Scientist: The target is VP5: MKLYSVYDKKSMIYGQIMTCQDEIQAKRLFERAVNDDETMLFHYPEDFVLVEICDFDEHTGNITTMPMPKQILEAQACFPIEK

The starting nanobody, numbered sequentially along its chain, is: DVQLVESGGGLVQAGGSLRLSCAASGFTLSDDYMYWGRQAPGKGREWVSGIYPNSSDTAYASSVKGRFTISRDNAKNTLYLQMNNLKPEDTALYYCVKAELDSGYSPFFKFKRRYWGQGTQVTVSS

A model of the two together, with the target as the first chain:
Amino acid sequence: MKLYSVYDKKSMIYGQIMTCQDEIQAKRLFERAVNDDETMLFHYPEDFVLVEICDFDEHTGNITTMPMPKQILEAQACFPIEK
Amino acid sequence: DVQLVESGGGLVQAGGSLRLSCAASGFTLSDDYMYWGRQAPGKGREWVSGIYPNSSDTAYASSVKGRFTISRDNAKNTLYLQMNNLKPEDTALYYCVKAELDSGYSPFFKFKRRYWGQGTQVTVSS
Repeated sequence: MKLYSVYDKKSMIYGQIMTCQDEIQAKRLFERAVNDDETMLFHYPEDFVLVEICDFDEHTGNITTMPMPKQILEAQACFPIEK
Repeated sequence: DVQLVESGGGLVQAGGSLRLSCAASGFTLSDDYMYWGRQAPGKGREWVSGIYPNSSDTAYASSVKGRFTISRDNAKNTLYLQMNNLKPEDTALYYCVKAELDSGYSPFFKFKRRYWGQGTQVTVSS
């Protein structure tokens, strides 16, 4: 399974790690949060990016990482229509 | 305890300028995420501009970028919004917000709590 986080480019801090079934689910949760005015993502979309942190093998307990977190989706790209 | 009192609204002709103030009490304004929002008649709330705690970093909605400037005066514990080149579309009730982040770094940086002012009306005539 893959672990995801939201990276704050301004403070240089990763948010709490979350598990998702796949990247599609991670994007849907992220897009929902970007459109929620109770989040910093809504207010500062230029500063946040959804990233993939690692792969966790549920059968072996192994963690497979990359040289750096993989950028998946920018918050500013999640505003489909100005409202 | 926590109070936010907006002032400086009024009637202005298009192209004009206004400076809104938000006097804060019950907390140190520079320690929190603060923002201005607005609500036009019959419309939902719109985020306008925000300022980061203990920083000069600011952010603006695309509709006001280049025309509005958010700032704060720590000595007066007051947040400001300088609005230039006002348009009829800027007509709204303007309010300031104190937003608290979750100390646990939630997955999506969700606010734990928000405090709202009562707002100040801005009306821009064409």

Colleague: All the structures and outcomes here are computed predictions, not measurements.

Scientist: The first step makes F108L and F111I in the binder's CDR3 loop. The starting design has no reliable placement on VP5, so neither phenylalanine has known contacts. Is the pair expected to enhance or reduce affinity?

Colleague: It's expected to reduce it, so the starting design remains our reference, the best so far. The variant can't be placed either. Both sites stay hydrophobic but lose their rings, so size or aromatic shape may matter.

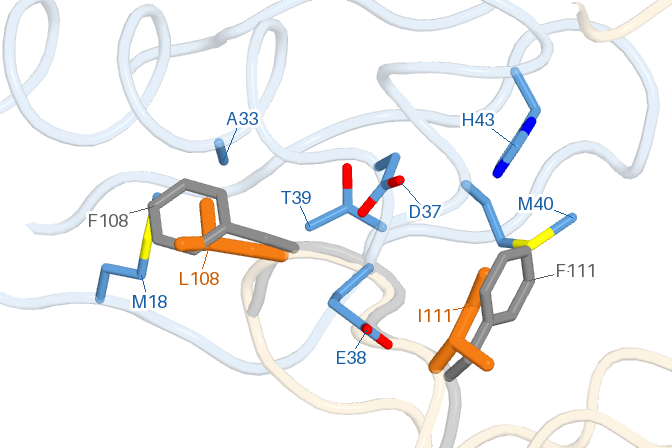
F108L and F111I near target M18, A33, E38 and M40, with old side chains gray, new ones orange and target residues blue. Here and below, any dashes link polar atoms that lie close in one sampled model; the discussion ignores those that don't recur across predictions.

Scientist: Next come Y33S in CDR1 and F109W and F111H in CDR3, again without known contacts. Are they bad news for binding?

Colleague: Yes, predicted binding suffers, and they're dropped. With the pose still uncertain, I can't separate the effects of removing one ring, enlarging another and making a third more polar.

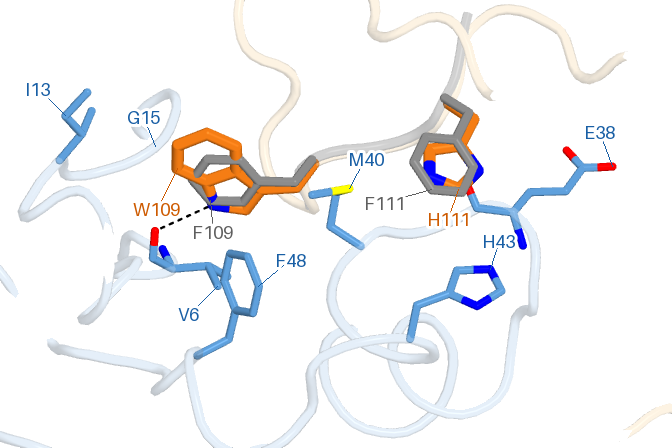
F109W and F111H with target V6, E38, M40 and F48.

Scientist: Will the target be bound less tightly after F108L and F109N, at two neighboring phenylalanines with no assigned partners?

Colleague: Yes, less tightly, by prediction, so the reference stands. No trustworthy pose emerges, though I suspect this loop needs its hydrophobic bulk.

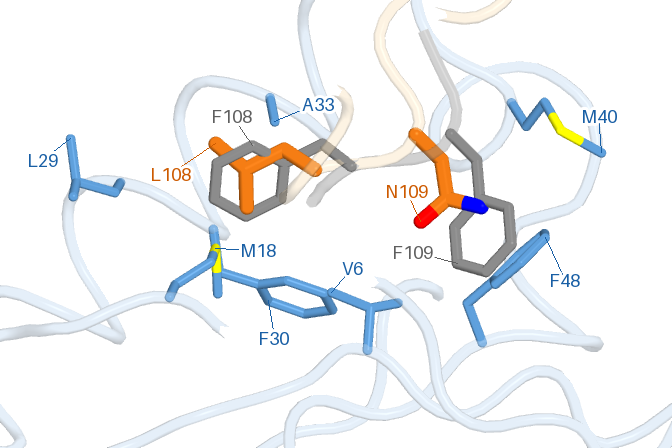
F108L and F109N with target V6, M18, F30 and F48.

Scientist: Take Y52E in CDR2 and G104N in CDR3, where the old contacts are also unknown. Is that variant a weaker or stronger partner?

Colleague: Stronger, the predictions suggest, and it becomes the reference. Now there's a credible pose. Binder E52 rests against target Y44, though near the like charge of target D47, while binder N104 makes no consistent contact. Either mutation could be responsible.

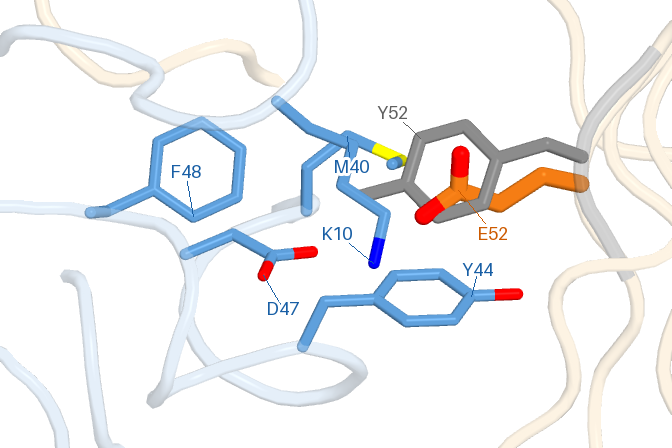
Y52E with target K10, Y44 and D47.

Scientist: Binder Y35 lies against target H43, and binder P107 against target Q16. Should we expect Y35N with P107Y to raise or lower affinity?

Colleague: It's expected to fall sharply, so neither is kept. The binder no longer has a dependable placement. Losing the ring beside target H43 could hurt, as could replacing a compact, loop-stiffening proline with tyrosine.

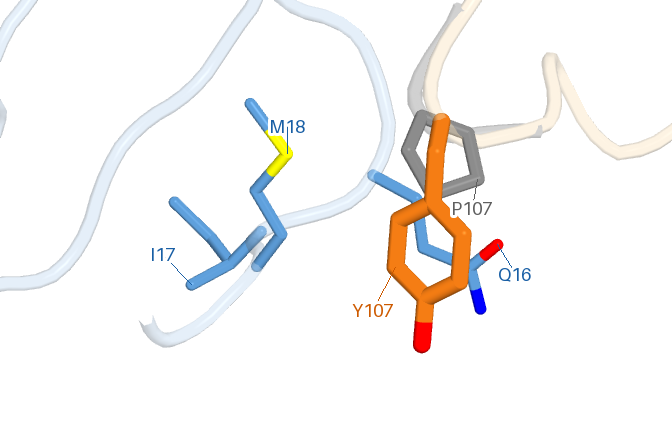
P107Y with target Q16, I17 and M18.

Scientist: Binder G50, in CDR2, only grazes target Y44. Frankly, is G50H bad news?

Colleague: Yes, modelled binding suffers, and glycine stays. The pose becomes uncertain, perhaps because there's little room for a ring where glycine has only a hydrogen.

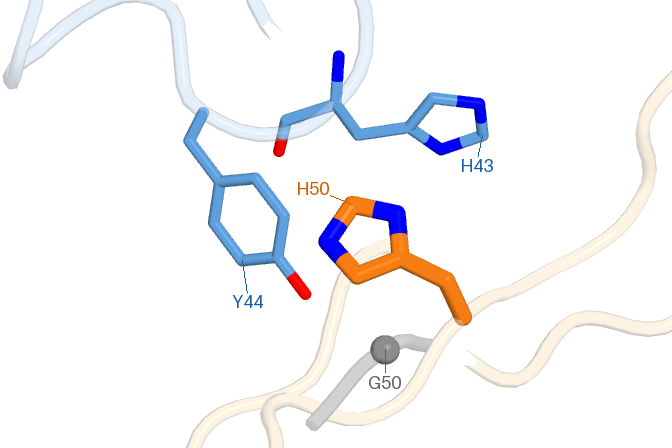
G50H with target H43 and Y44.

Scientist: In CDR3, binder R114 forms salt bridges with target D37 and E38, hydrogen-bonds to the backbone of the first and leans on the second. Will the target be held less tightly after R114I?

Colleague: No, more tightly in the prediction, so I114 joins the reference. It still leans on target E38, and binder E52 gains a salt bridge to target K10. Meanwhile, binder I51 loses a backbone hydrogen bond to target Y44, and binder K110 stops packing against target E38. The interface seems to resettle. Exposed salt bridges can be worth little, since both charges must give up water to form them.

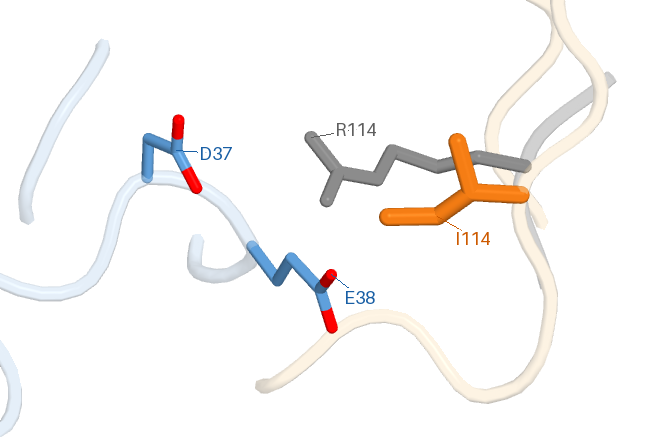
R114I with target D37 and E38.

Scientist: Binder Y33 sits against target M40, and binder Y105 brushes target Q16. Do Y33F and Y105H make a weaker or stronger partner?

Colleague: Weaker, as computed, so both are discarded. Binder F33 touches target M40 and Y44, while binder H105 meets target I13 and forms a backbone-to-backbone hydrogen bond with target Q16. Those added contacts don't explain the decline.

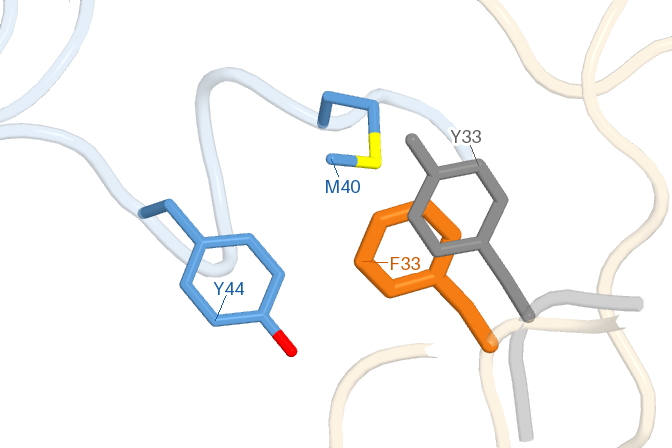
Y33F with target M40 and Y44.

Scientist: In the reference, binder P107 rests on target Q16 and M18. Is P107L expected to be affinity-enhancing or affinity-reducing?

Colleague: Expected to be reducing, so proline stays. Leucine keeps both partners and adds a backbone hydrogen bond to target Q16, while binder W47 and Y105 pick up target K83 and I13, respectively. Again the contacts give no explanation, though leucine might fit the loop awkwardly.

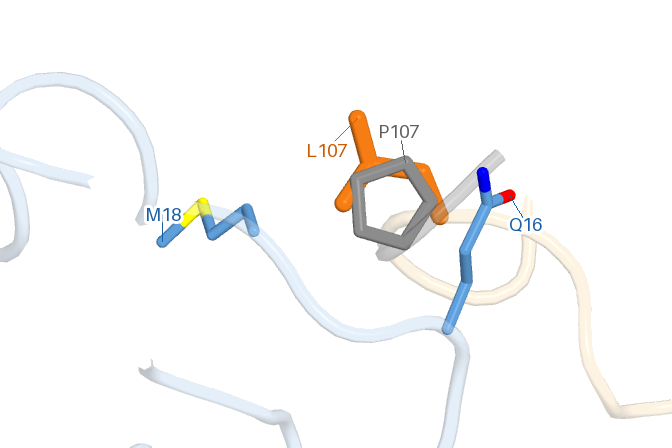
P107L with target Q16 and M18.

Scientist: Back at binder G50, with its faint touch on target Y44, is G50Y bad news for binding?

Colleague: Yes, predicted binding suffers badly, and we keep glycine. No reliable pose survives. Histidine hurts and the larger tyrosine hurts more, which suggests crowding near target Y44.

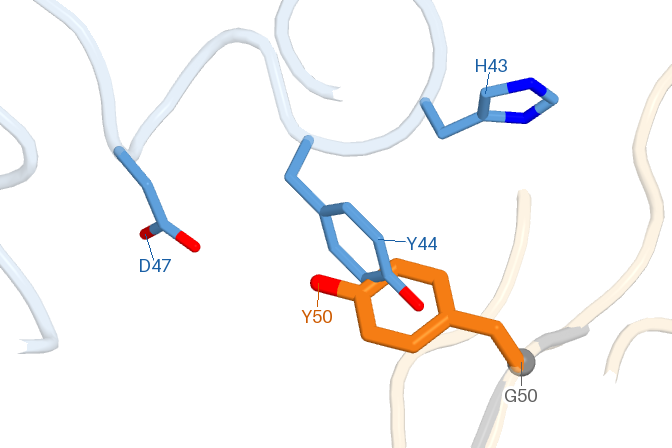
G50Y laid onto the earlier design's pose, with target H43, Y44 and D47.

Scientist: Binder S55 and T58, in CDR2, have no lasting contact with VP5. Will it be bound less tightly after S55P and T58A?

Colleague: No, it's predicted to be bound more tightly, and both carry forward. Binder P55 has no steady partner, and A58 just reaches target Y44. Nearby, binder E52 gains packing against target M40, and binder D57 gains a backbone hydrogen bond to target Y44, though it also nears the target's negative D47. Proline restricts the backbone, so the pair may help by shaping the loop.

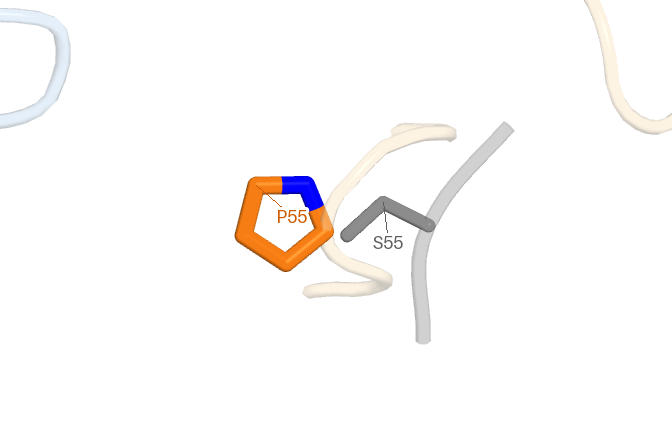
S55P, with no target residue close enough to be drawn.

Scientist: Binder S106 skims target Q16, and binder P107 presses against it. Is the variant with S106G and P107V a weaker or stronger partner?

Colleague: Stronger, it appears from the model, and it's the new reference. Binder G106 hydrogen-bonds to target Q16, backbone to backbone. Binder V107 contacts target Q16 and M18, and binder N104 now meets that glutamine too. Glycine's freedom may let the backbones align, with compact valine fitting alongside, but neither mutation is isolated.

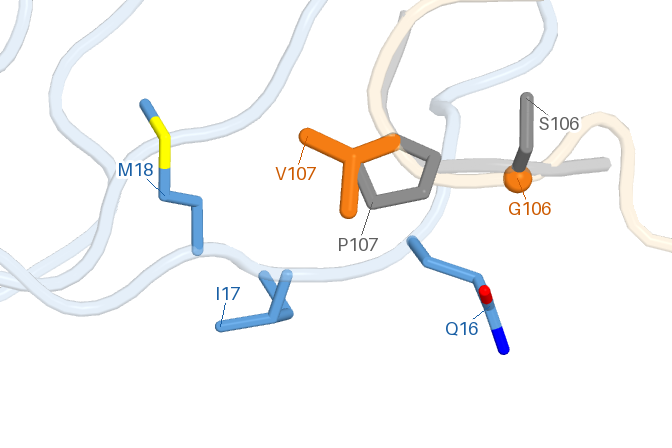
S106G and P107V with target Q16, I17 and M18.

Scientist: Binder Y33 now nestles against target M40, H43 and Y44, and hydrogen-bonds to the histidine. Is Y33F alone expected to enhance or reduce affinity?

Colleague: The expected affinity drops steeply, so tyrosine stays. Phenylalanine keeps the same packing partners but lacks the hydroxyl, suggesting that the bond to target H43 matters a lot in this reference.

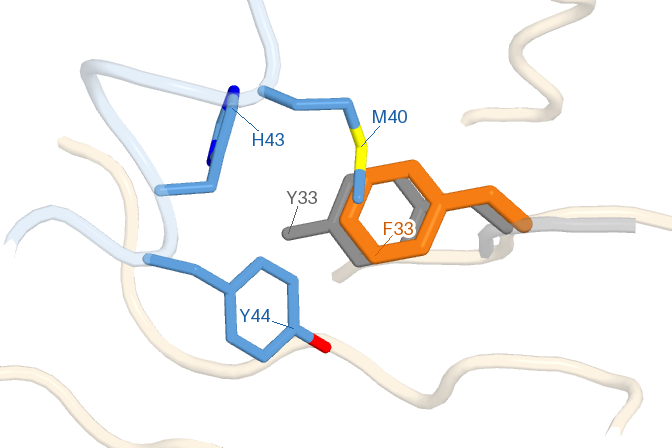
Y33F with target M40, H43 and Y44.

Scientist: This step combines E52D, Y105R and F111Y. Binder E52 has a salt bridge to target K10, packing with M40 and Y44, a backbone hydrogen bond to Y44, and D47 close by. Binder Y105 touches target I13. Binder F111 lies across target E38, T39, M40 and H43, bonding backbone to backbone with E38. Is the combination bad news?

Colleague: Yes, computed binding suffers greatly, and none is kept. Binder D52 still touches target Y44 and stays near D47, but loses its other interactions. Binder R105 retains target I13, and binder Y111 keeps its contacts and adds a hydrogen bond to target H43. The shorter acid may retain the repulsion without the compensation, though the other mutations could contribute.

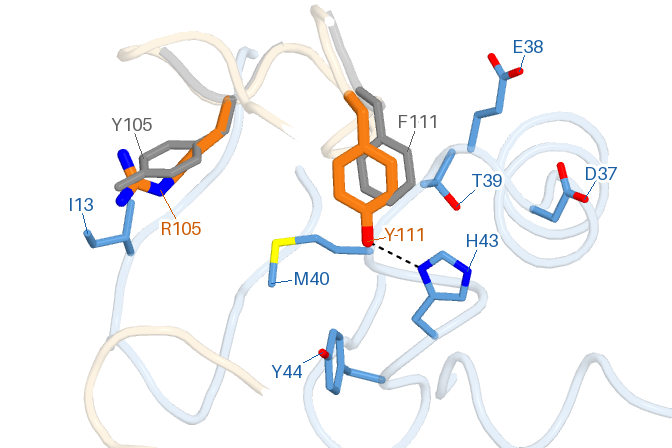
F111Y and Y105R with target I13, E38, M40 and H43.

Scientist: Now consider S30D, Y33F and Y35L in CDR1. Binder S30 has no regular partner, Y33 has its packing and its bond to target H43, and Y35 leans on that same histidine. Will the target be bound less tightly?

Colleague: No, more tightly, according to the prediction, and all three enter the reference. Binder D30 has no steady contact, F33 keeps target M40, H43 and Y44, and L35 hardly reaches the histidine. Binder W47 also loses its hydrogen bond to target H43. These contacts don't account for the gain. Since Y33F alone is so costly in the same reference, its effect apparently depends on the accompanying mutations.

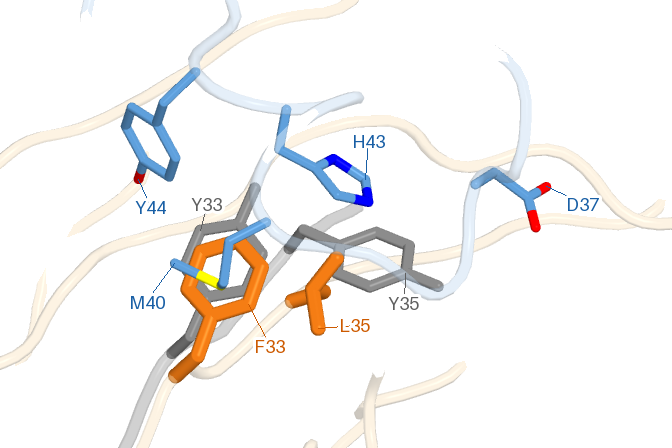
Y33F and Y35L with target D37, M40, H43 and Y44.

Scientist: Binder E52 still bridges to target K10 and contacts M40 and Y44, near D47. Binder S103 has no stable contact, and binder I114 rests on target E38. Do E52I, S103D and I114T give a weaker or stronger partner?

Colleague: A stronger one, as modelled, so they carry forward. Binder I52 lies against target K10 and Y44 and keeps the backbone hydrogen bond to Y44. Binder D103 and T114 have no consistent partners, and binder K110 loses a salt bridge to target E38. Removing a negative charge beside target D47 while preserving packing is a plausible benefit, but I can't credit one mutation.

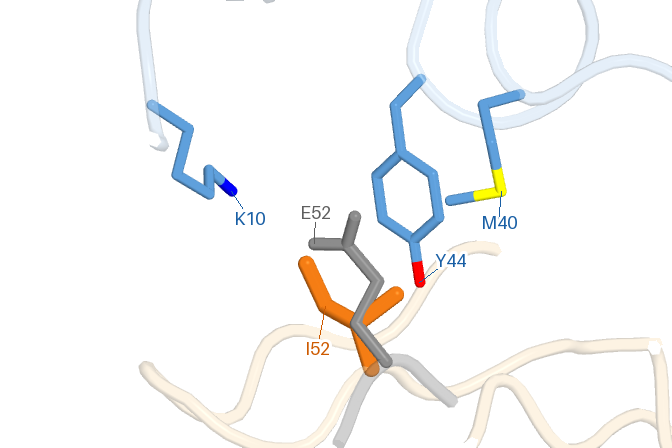
E52I with target K10, M40 and Y44.

Scientist: Binder F111 covers target E38, T39 and M40, with its backbone bonded to that of E38. Which way is F111S expected to move affinity?

Colleague: Far down, by prediction, so phenylalanine stays. The variant has no convincing pose. Serine could make the same backbone bond, so the ring's packing probably holds this stretch in place.

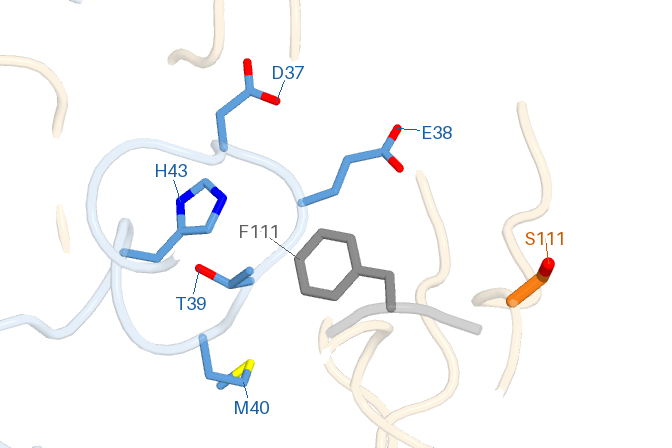
F111S laid onto the earlier design's pose, with target E38, T39 and M40.

Scientist: Binder F111 has those same contacts, and binder F33 sits against target M40, H43 and Y44. Are F33Q and F111L bad news for binding?

Colleague: Yes, predicted binding suffers heavily, and the reference is unchanged. The placement is again uncertain. Both rings border target M40, and a polar glutamine and a smaller leucine may cover that area poorly, though their shares are unknown.

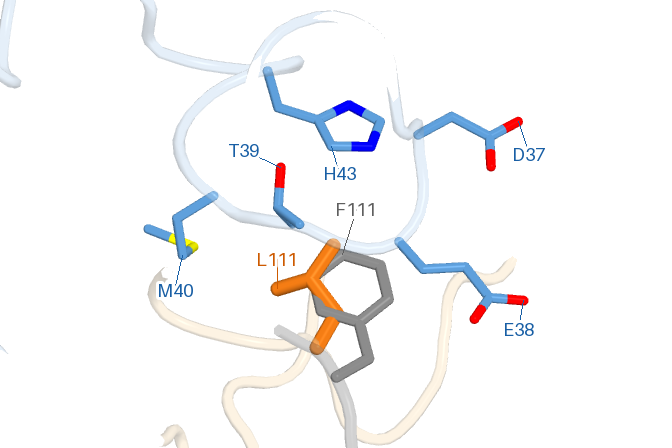
F111L with target E38, T39, M40 and H43.

Scientist: Binder I51 lightly touches target Y44, and binder P55 now rests against target K10. Will the target be bound less tightly after I51T and P55N?

Colleague: Yes, much less tightly in the model, so both are dropped. Binder T51 still grazes target Y44, and binder N55 only brushes target K10. Binder D57 loses its packing against target Y44, although binder F111 gains target H43. The two polar replacements may loosen CDR2's shape.

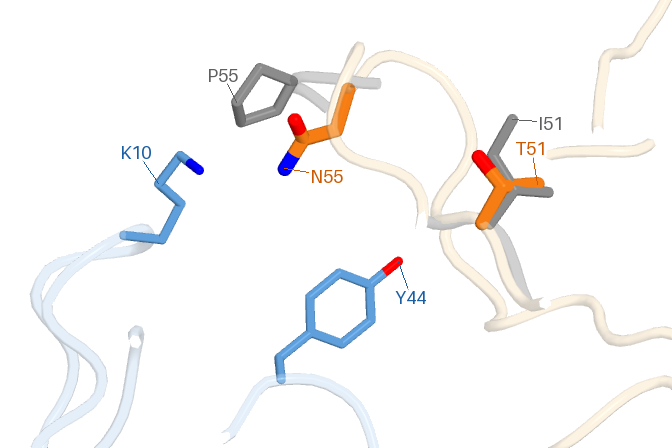
I51T and P55N with target K10 and Y44.

Scientist: Which design comes out best overall?

Colleague: The current reference, with a confidently modelled interface and far better predicted binding than the start. It carries S30D, Y33F, Y35L, Y52I, S55P, T58A, S103D, G104N, S106G, P107V and R114T.

Its sequence is: DVQLVESGGGLVQAGGSLRLSCAASGFTLDDDFMLWGRQAPGKGREWVSGIIPNPSDAAYASSVKGRFTISRDNAKNTLYLQMNNLKPEDTALYYCVKAELDDNYGVFFKFKRTYWGQGTQVTVSS

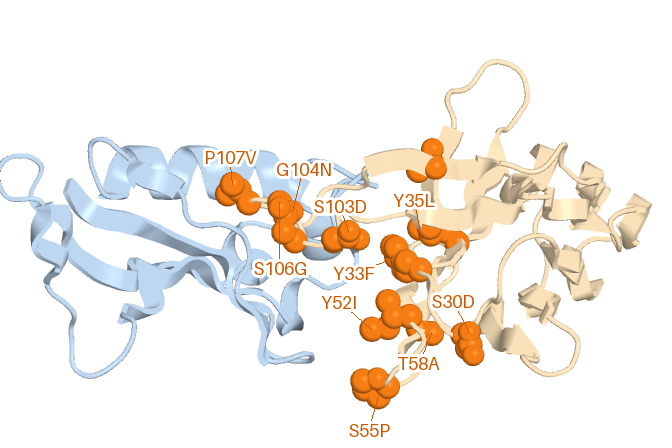
The whole final complex, with the target pale blue, the binder pale orange and side chains that differ from the start as orange spheres.

Scientist: So what does VP5 want from a binder?

Colleague: The predictions favor an aromatic CDR3 spread over its hydrophobic surface. Binder F108 meets target V6, M18, L29, F30 and A33, while binder F109 meets target V6, D8, G15, M40, L41 and F48. Binder F111 covers target E38 through M40, and is the only one of these three supported by a single mutation. Backbone hydrogen bonds join binder G106, F109 and F111 to target Q16, M40 and E38, respectively. Glycine and valine are favored together at binder 106 and 107.

Around target K10 and Y44, they favor a CDR2 with glycine at 50, hydrophobic I52 and rigid P55, the latter two judged only alongside other mutations. Binder 33 seems to want a ring against target M40, H43 and Y44, with the hydroxyl's value depending on context. The binder's framework W47 hydrogen-bonds to target D37, and binder D57 and K110 form salt bridges with target K10 and D36, respectively.

They disfavor rings at binder 50, leucine alone at 107, and stripping away the CDR3 phenylalanines. They also caution against simply collecting contacts: predicted binding can fall as contacts are added, and rise when a salt bridge is given up.